The target is a GyrI-like small molecule binding domain-containing protein from Bacillales, and the sequence shown may be one domain of it.

Target sequence: MAIDRKVIEREDIRRSNKEFYSLRDKTVQLYTLPEMNYLSSTGVGERNIYAMYDYRGIWMMGRFINRVKHYTVRDLNKNFSRMPMELEWGDPFKANMWVPEYIDQILFNNTVADLVERFGEMDYTFELVMLPQRRCAQFLHQGSYEEIQQSEVELLRGIEAQGYKPKGKCQEIFMNHPHCNPPEKLKILLRHELA

Starting binder, a minibinder of 87 residues: MSEFELSLKQKKKHVDELVKLLKKAEKKVPKKIKDLDKYAKEIRKEFKKIKKKAEKEGVGKMLAGAFNDFDDKVSNLLDDIKRELKQ

Predicted complex (target, then binder):
């Protein structure tokens, strides 16, 4: 019996959720994010976007995504696009990468076990989390990371001007990769949940 | 020889070892997997593409992700071969 090879369409939430990942808006935007499924990594590392891909907790997220996509293509005939990392700085940091809902806890656990076998024990924590529907504000930062605080101020001003209050920490969503783009051309969505 | 070029040389060596494993697996499980040679060719194609891009653009962190992705693809294929040999 011959194995028929065909192209598997990649699920990409940016196609059905364009407003949440827009790079054209110049002002603070408010919207409601739907319930979404994530690989969540909690780890240790300084706030340094040029070093962060060497932090074990962040580096291993790519290893996880590649391994789990192998399972879903091989066993489920399903595939998905690697989504931008969504990072909250702190001690510890928390980094999220969207995954489709067919990545269940069993597949998640098996993938983690494979990574431990290949790379050793983890000094960071991976979780499969479903984040609820949540109201958010967002602002596009374009430019060097050294200027990110100006964009954070703009986001907070926009939230306050519309009568809302921020909740939790600001997320940084890396729409282009710091190592693959000139420093002055970074595109980072700053996102805050609203109280 | 740069660190990048040395790393690429090591990755190519791993691909060659994988091809030998694929041929061995093909002899043990004829008719189960007719595309093992095709999988090996795909991995070599990706390695060659990554090497050309890295050489054209130099060595550094810019392409570290591509190296990781290549290494993951080789690991995934090797695990598939091991799984088929147990059947």
């Amino acid at each position: 019996m011959a194995i028929d090879r065909k192209v598997i369409e990649r699920e990409d939430i940016r196609r059905s959720n364009k407003e949440f990942y827009s790079l054209r808006d110049k002002t603070v935007q408010l919207y409601t994010l739907p319930e979404m499924n994530y690989l969540s990594s909690t780890g240790v590392g300084e706030r340094n976007i040029y070093a962060m891909y060497d932090y074990r907790g962040i580096w291993m997220m790519g290893r996880f995504i590649n391994r789990v996509k192998h399972y879903t293509v091989r066993d489920l005939n399903k595939n998905f696009s690697r989504m931008p990392m969504e990072l909250e700085w702190g001690d510890p940091f928390k980094a999220n990468m969207w995954v489709p809902e067919y990545i269940d806890q069993i597949l998640f656990n098996n993938t983690v076990a494979d990574l431990v076998e290949r790379f050793g024990e983890m000094d960071y924590t991976f979780e499969l989390v479903m984040l609820p529907q949540r109201r958010c504000a967002q602002f596009l930062h374009q430019g060097s990371y050294e200027e990110i605080q100006q964009s954070e101020v703009e986001l907070l001003r926009g939230i306050e001007a519309q009568g809302y209050k921020p909740k939790g920490k600001c997320q940084e969503i890396f729409m282009n990769h710091p190592h693959c783009n000139p420093p002055e051309k970074l595109k980072i969505l700053l996102r805050h949940e609203l109280a | 020889m740069s660190e990048f070029e040395l790393s690429l040389k090591q990755k190519k060596k791993h691909v060659d070892e994988l091809v030998k494993l694929l041929k061995k697996a093909e002899k043990k499980v004829p008719k189960k997997i007719k595309d093992l040679d095709k999988y090996a060719k795909e991995i070599r194609k990706e390695f060659k593409k990554i090497k050309k891009k890295a050489e054209k653009e130099g060595v550094g962190k810019m392409l570290a992700g591509a190296f990781n992705d290549f290494d993951d693809k080789v690991s995934n294929l090797l695990d598939d071969i091991k799984r088929e040999l147990k059947q």

Every structure and every binding outcome below comes from computation, a prediction of how good the interface looks, and nothing here has been tested by experiment.

The first design carries the substitution D72E. D72 sits on the binder's helix 3, where it forms salt bridges with the target's R63 and R118, hydrogen-bonds to the target's N66, and lies against R63 and N66. The D72E variant is thought to leave this binder far less able to bind the target, so the starting design stays the best so far. The model no longer settles on a reliable way to dock the two proteins. Glutamate keeps the negative charge, so the likely problem is its extra length in a spot where aspartate already reaches three target residues.

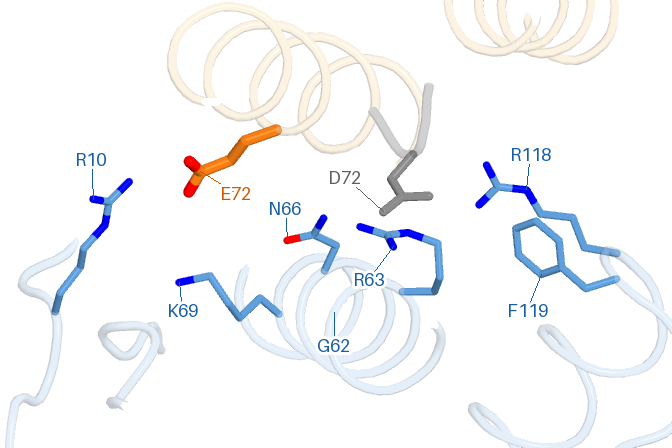
D72E, with the variant laid onto the earlier design's pose: the old side chain is gray, the new one orange, and the target's residues, including R63, N66 and R118, are blue. Throughout, dashed lines are the polar contacts of just the one model drawn; the text counts only contacts that most of the models share.

Next comes D69E, also on helix 3. D69 makes salt bridges with the target's R63 and R82 and a hydrogen bond to its N66. D69E in the binder, when compared with the best design so far, is predicted to produce looser binding, and it is not kept. The binder shifts in its pose. E69 still reaches N66 and R82 but loses R63, while the binder's S75 picks up hydrogen bonds to the target's R67 and R118. Those gains apparently don't make up for the loss; the longer acid probably fits this cluster of arginines less well.

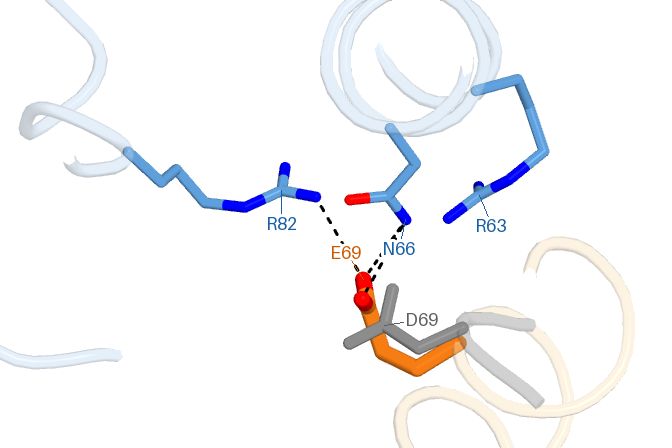
D69E, shown with the target's R63, N66 and R82.

The next design is N76Q. N76, again on helix 3, hydrogen-bonds to the target's R67 and rests against its H70. In terms of binding, N76Q is predicted to be a large step backward from the best design so far, which remains the starting design. No dependable docked arrangement comes out of the model. Glutamine carries the same amide group, so polarity alone is evidently not enough, and the added length is the likely culprit.

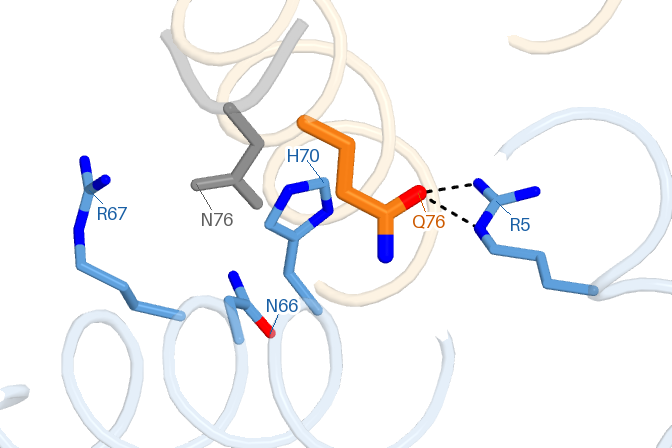
N76Q, shown with the target's R5, N66, R67 and H70.

N76S tests the same position with a smaller side chain, one that is still polar. The residue it replaces is the same asparagine, touching the target's R67 and H70. What N76S produces, where the target is concerned, is much weaker predicted binding, and it is set aside. Once more the docking is too uncertain to trust. Serine can hydrogen-bond but is shorter, so it may not fill the space or span the distance that asparagine does.

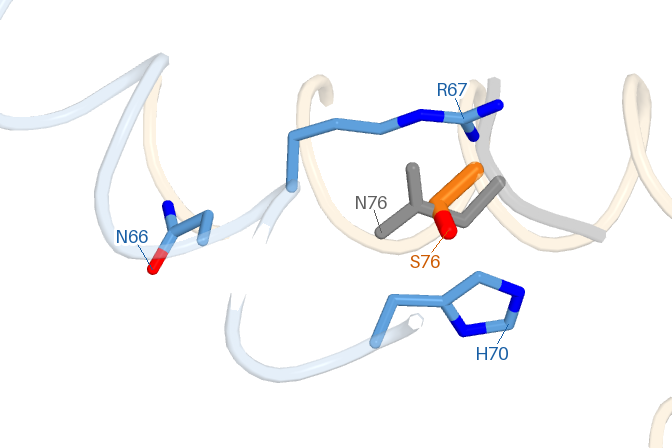
N76S, with the variant laid onto the earlier design's pose, shown with the target's N66, R67 and H70.

R83Y moves toward the end of helix 3. R83 lies against the target's R74, although both side chains are positively charged. Put simply, R83Y is expected to make this binder stick to the target far less tightly, and the starting design still stands. The model finds no placement it can vouch for. Removing a like charge beside R74 might be expected to help, so the contacts don't account for this result.

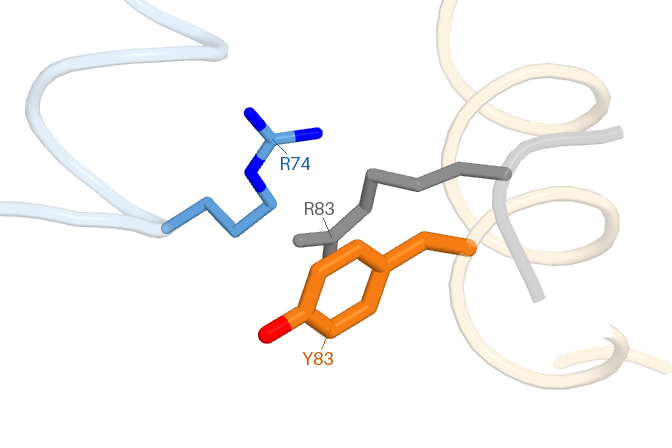
R83Y, shown with the target's R74.

D80L replaces another helix 3 acid. D80 hydrogen-bonds to the target's H70 and forms a salt bridge with its R74. The effect of D80L on predicted binding is strongly detrimental, and the substitution is dropped. The docked pose becomes unreliable. Leucine is uncharged and nonpolar, so it can offer neither R74 nor H70 what aspartate did, which is probably why it fails.

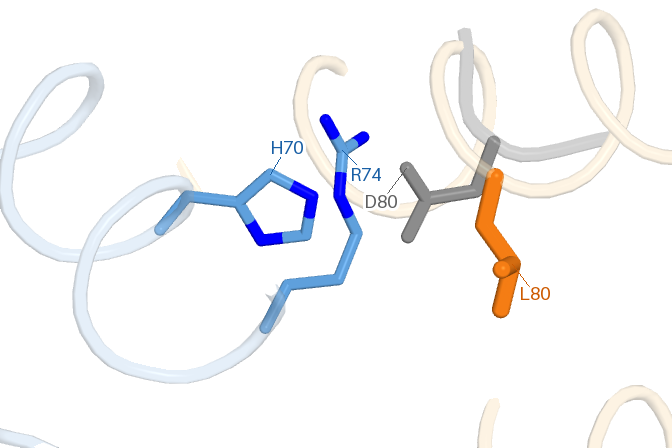
D80L, with the variant laid onto the earlier design's pose, shown with the target's H70 and R74.

With M62L the change is at the start of helix 3, where M62 makes a nonpolar contact with the target's C180. The M62L variant is thought to leave this binder about as able to bind the target as before, so it does not displace the best design so far. L62 keeps the contact with C180, the pose shifts, and the binder's F4 now touches the target's P182. One greasy, flexible side chain has replaced another, which likely explains why so little changes.

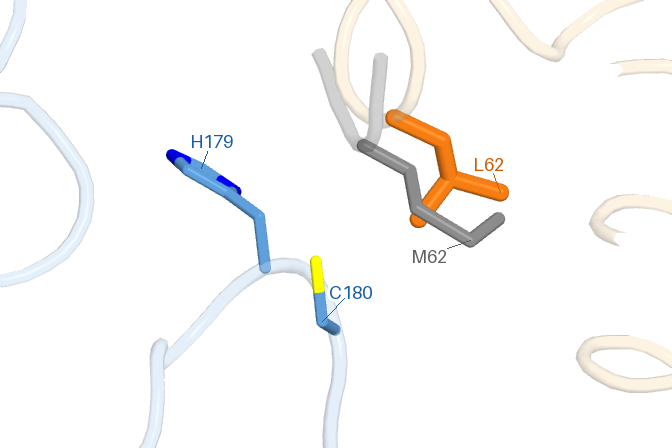
M62L, shown with the target's H179 and C180.

R83H returns to the arginine near the target's R74. Histidine is smaller, and usually carries little or no charge. R83H in the binder, when compared with the best design so far, produces looser binding by prediction, and it is not carried forward. H83 still rests against R74, but the surroundings change: D80 loses both H70 and R74, D79 takes up contacts with those same two residues, and N68 no longer touches the target's W59. The loss of D80's contacts may be part of the reason.

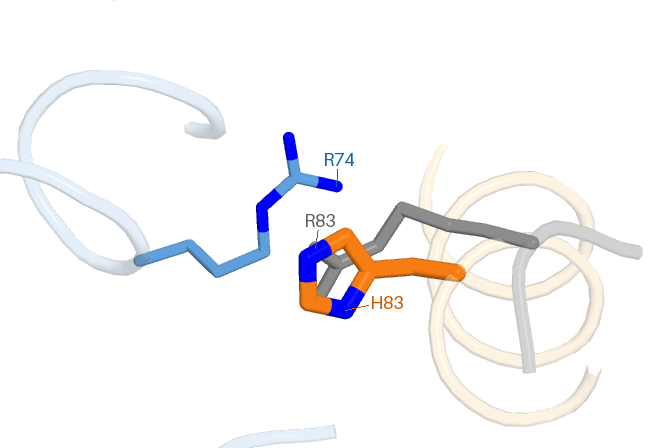
R83H, shown with the target's R74.

E26K lies on helix 1, away from the interface, where E26 has no lasting contact with the target. The substitution swaps a negative charge for a positive one. In terms of binding, E26K is predicted to be an improvement over the best design so far, and it becomes the new one. K26 touches nothing on the target either. The pose shifts, and the binder even gives up D71's salt bridge with R118 and R83's packing against R74. The contacts therefore don't explain the gain.

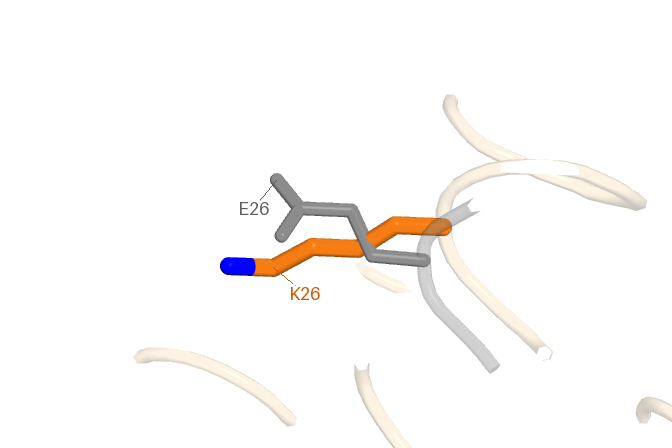
E26K, with no target residue close enough to be drawn.

D80T is built on the design carrying E26K. D80 still pairs with the target's R74 and hydrogen-bonds to its H70. What D80T produces, where the target is concerned, is much weaker binding in the model's estimate, so the E26K design holds its place. No trustworthy docking emerges. Threonine is polar but has no charge, which suggests that a hydrogen-bonding group cannot stand in for the acid facing R74.

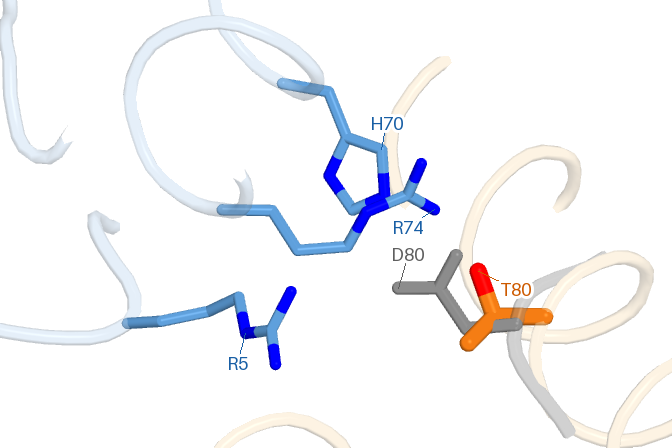
D80T, with the variant laid onto the earlier design's pose, shown with the target's R5, H70 and R74.

D80R puts a positive charge where that same aspartate meets R74 and H70. Put simply, D80R is predicted to make this binder stick to the target far less tightly, and it is discarded. The model again cannot commit to a pose. An arginine here would replace attraction to the target's R74 with repulsion, the likeliest reason for the failure.

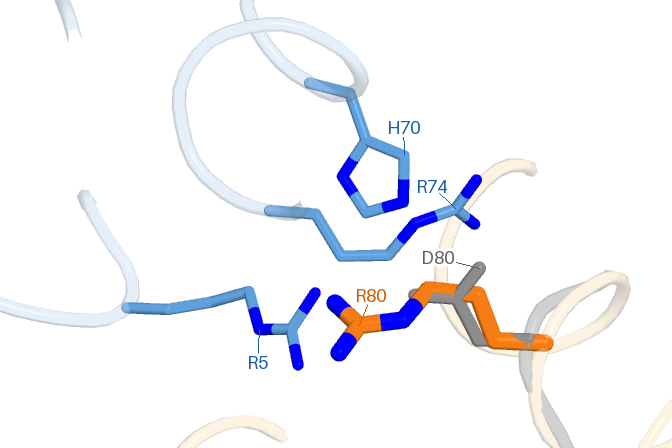
D80R, with the variant laid onto the earlier design's pose, shown with the target's R5, H70 and R74.

E46F changes helix 2, at a residue with no steady contact with the target. It trades a charged side chain for a large aromatic one. The effect of E46F on predicted binding is detrimental, and the E26K design remains the best so far. F46 gains no steady contact of its own, so the interface offers no explanation.

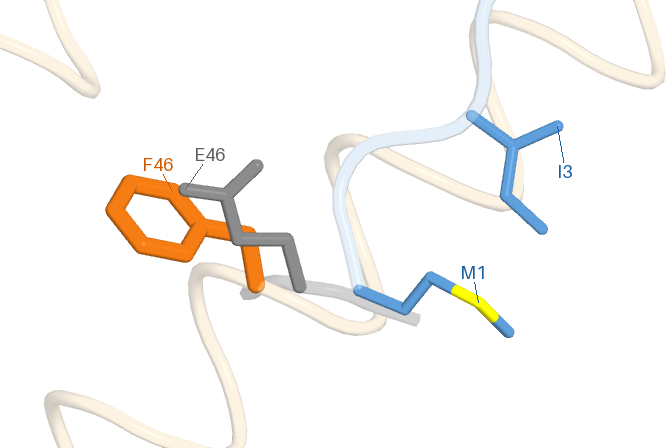
E46F, shown with the target's M1 and I3.

F4L is near the start of helix 1. In the current best design, F4 packs against the target's R56 and W59. The F4L variant is thought to leave this binder about as able to bind the target as before, and it is not adopted. L4 has no steady contact with the target, yet little is lost, which suggests that the phenylalanine's contacts contribute little in this pose.

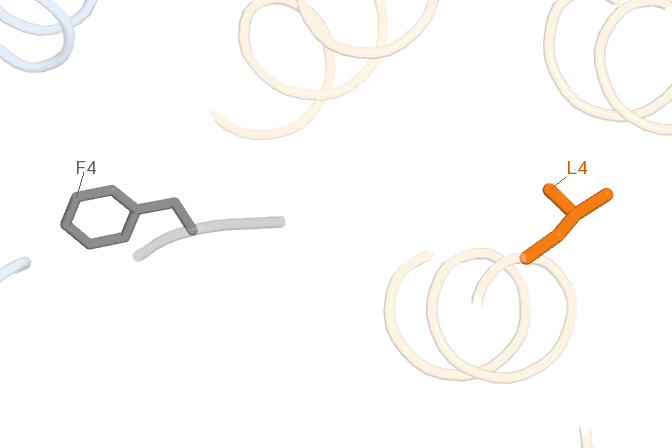
F4L, with the old binder laid onto the new pose and no target residue close enough to be drawn.

R83F places a nonpolar aromatic ring at position 83, where the arginine now sits near the target's R74 without packing against it. R83F in the binder, when compared with the best design so far, is predicted to produce much looser binding, so the E26K design is kept. The docking loses its reliability. As with tyrosine and histidine, shedding the like charge brings no benefit, and the listed contacts don't show why arginine is preferred.

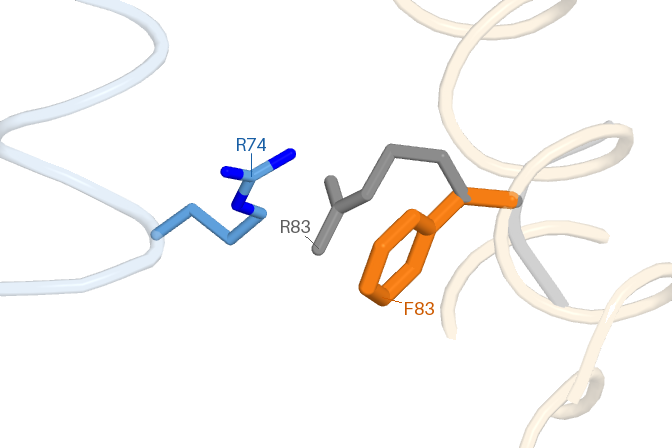
R83F, with the variant laid onto the earlier design's pose, shown with the target's R74.

K11R is a conservative swap on helix 1, one positive side chain for another, at a residue that has no steady contact with the target. In terms of binding, K11R is predicted to be an improvement over the best design so far, and it joins E26K in the new best. R11 does not touch the target, though the binder's S2 now packs against the target's W59. That small contact may contribute, but it hardly accounts for the gain.

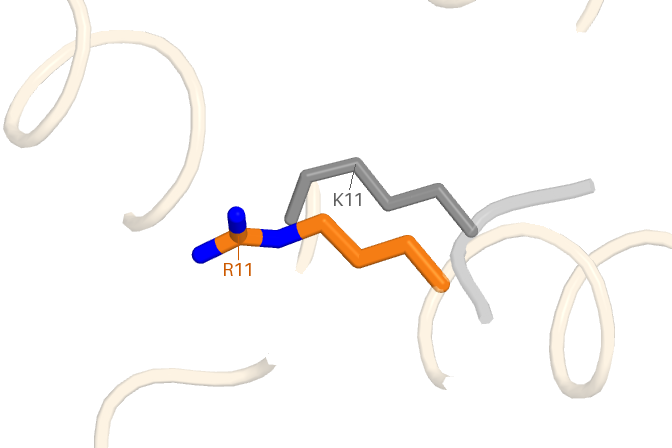
K11R, with no target residue close enough to be drawn.

H14F, also on helix 1, replaces a histidine that makes no steady contact with the target with a larger, nonpolar phenylalanine. What H14F produces, where the target is concerned, is tighter predicted binding, and the best design so far now carries E26K, K11R and H14F. F14 itself stays clear of the target, but the pose shifts. F4 leaves W59 and packs against C180, N181 and P182, while S2 loses W59 and E3 loses its salt bridge with R56. The new nonpolar contacts at F4 may help explain the gain.

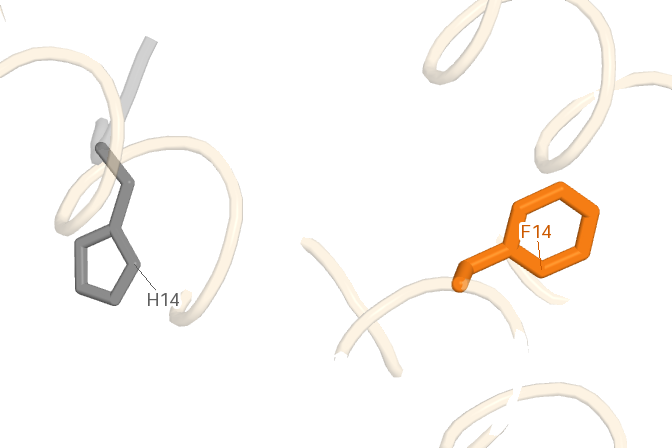
H14F, with the old binder laid onto the new pose and no target residue close enough to be drawn.

N76Q is now tried on this improved background, where N76 still hydrogen-bonds to the target's R67 and packs against H70. Put simply, N76Q is expected to make this binder stick to the target far less tightly, and it is rejected. The model has no dependable pose to offer. The three helix 1 substitutions do not rescue the longer amide, which fits the idea that this site is tight on size.

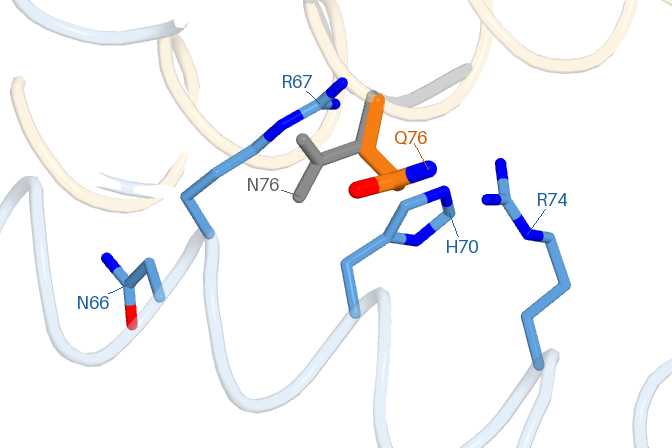
N76Q on the newer background, with the variant laid onto the earlier design's pose, shown with the target's N66, R67, H70 and R74.

The best design overall is therefore the one carrying E26K/K11R/H14F, predicted to bind far better than the starting design: MSEFELSLKQRKKFVDELVKLLKKAKKKVPKKIKDLDKYAKEIRKEFKKIKKKAEKEGVGKMLAGAFNDFDDKVSNLLDDIKRELKQ

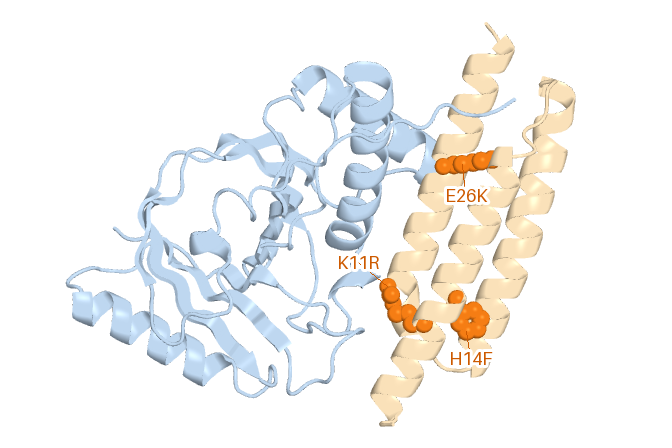
The whole final complex, with the target in pale blue, the binder in pale orange, and the side chains that differ from the start as orange spheres.

What this target wants, as far as the predictions go, is a helix whose acids and amide match its row of positive and polar residues. Helix 3 carries most of the interface. Positions 69 and 72 favor aspartate facing R63, N66, R82 and R118, and even glutamate, with the same charge, is predicted to do worse at both. Position 80 favors an acid near R74 and H70: leucine, threonine and arginine all fail there, though glutamate is untested. Position 76 favors asparagine, with both a longer amide and a shorter polar residue predicted to be far worse.

Position 83 favors arginine over tyrosine, phenylalanine and histidine, for reasons the contacts leave open. Position 62 seems to need only a nonpolar side chain near C180, since methionine and leucine score alike. In the final pose, F4 offers nonpolar contact to the loop at C180, N181 and P182; leucine did about as well there earlier, but it was not tried in this pose.

The gains all come from helix 1 residues that never touch the target, so positions outside the interface deserve attention, even though their effects are hard to foresee: E46F, also out of contact, is predicted to hurt. Above all, the predictions favor leaving the helix 3 acids and N76 alone, and avoiding lost or reversed charge opposite the target's arginines.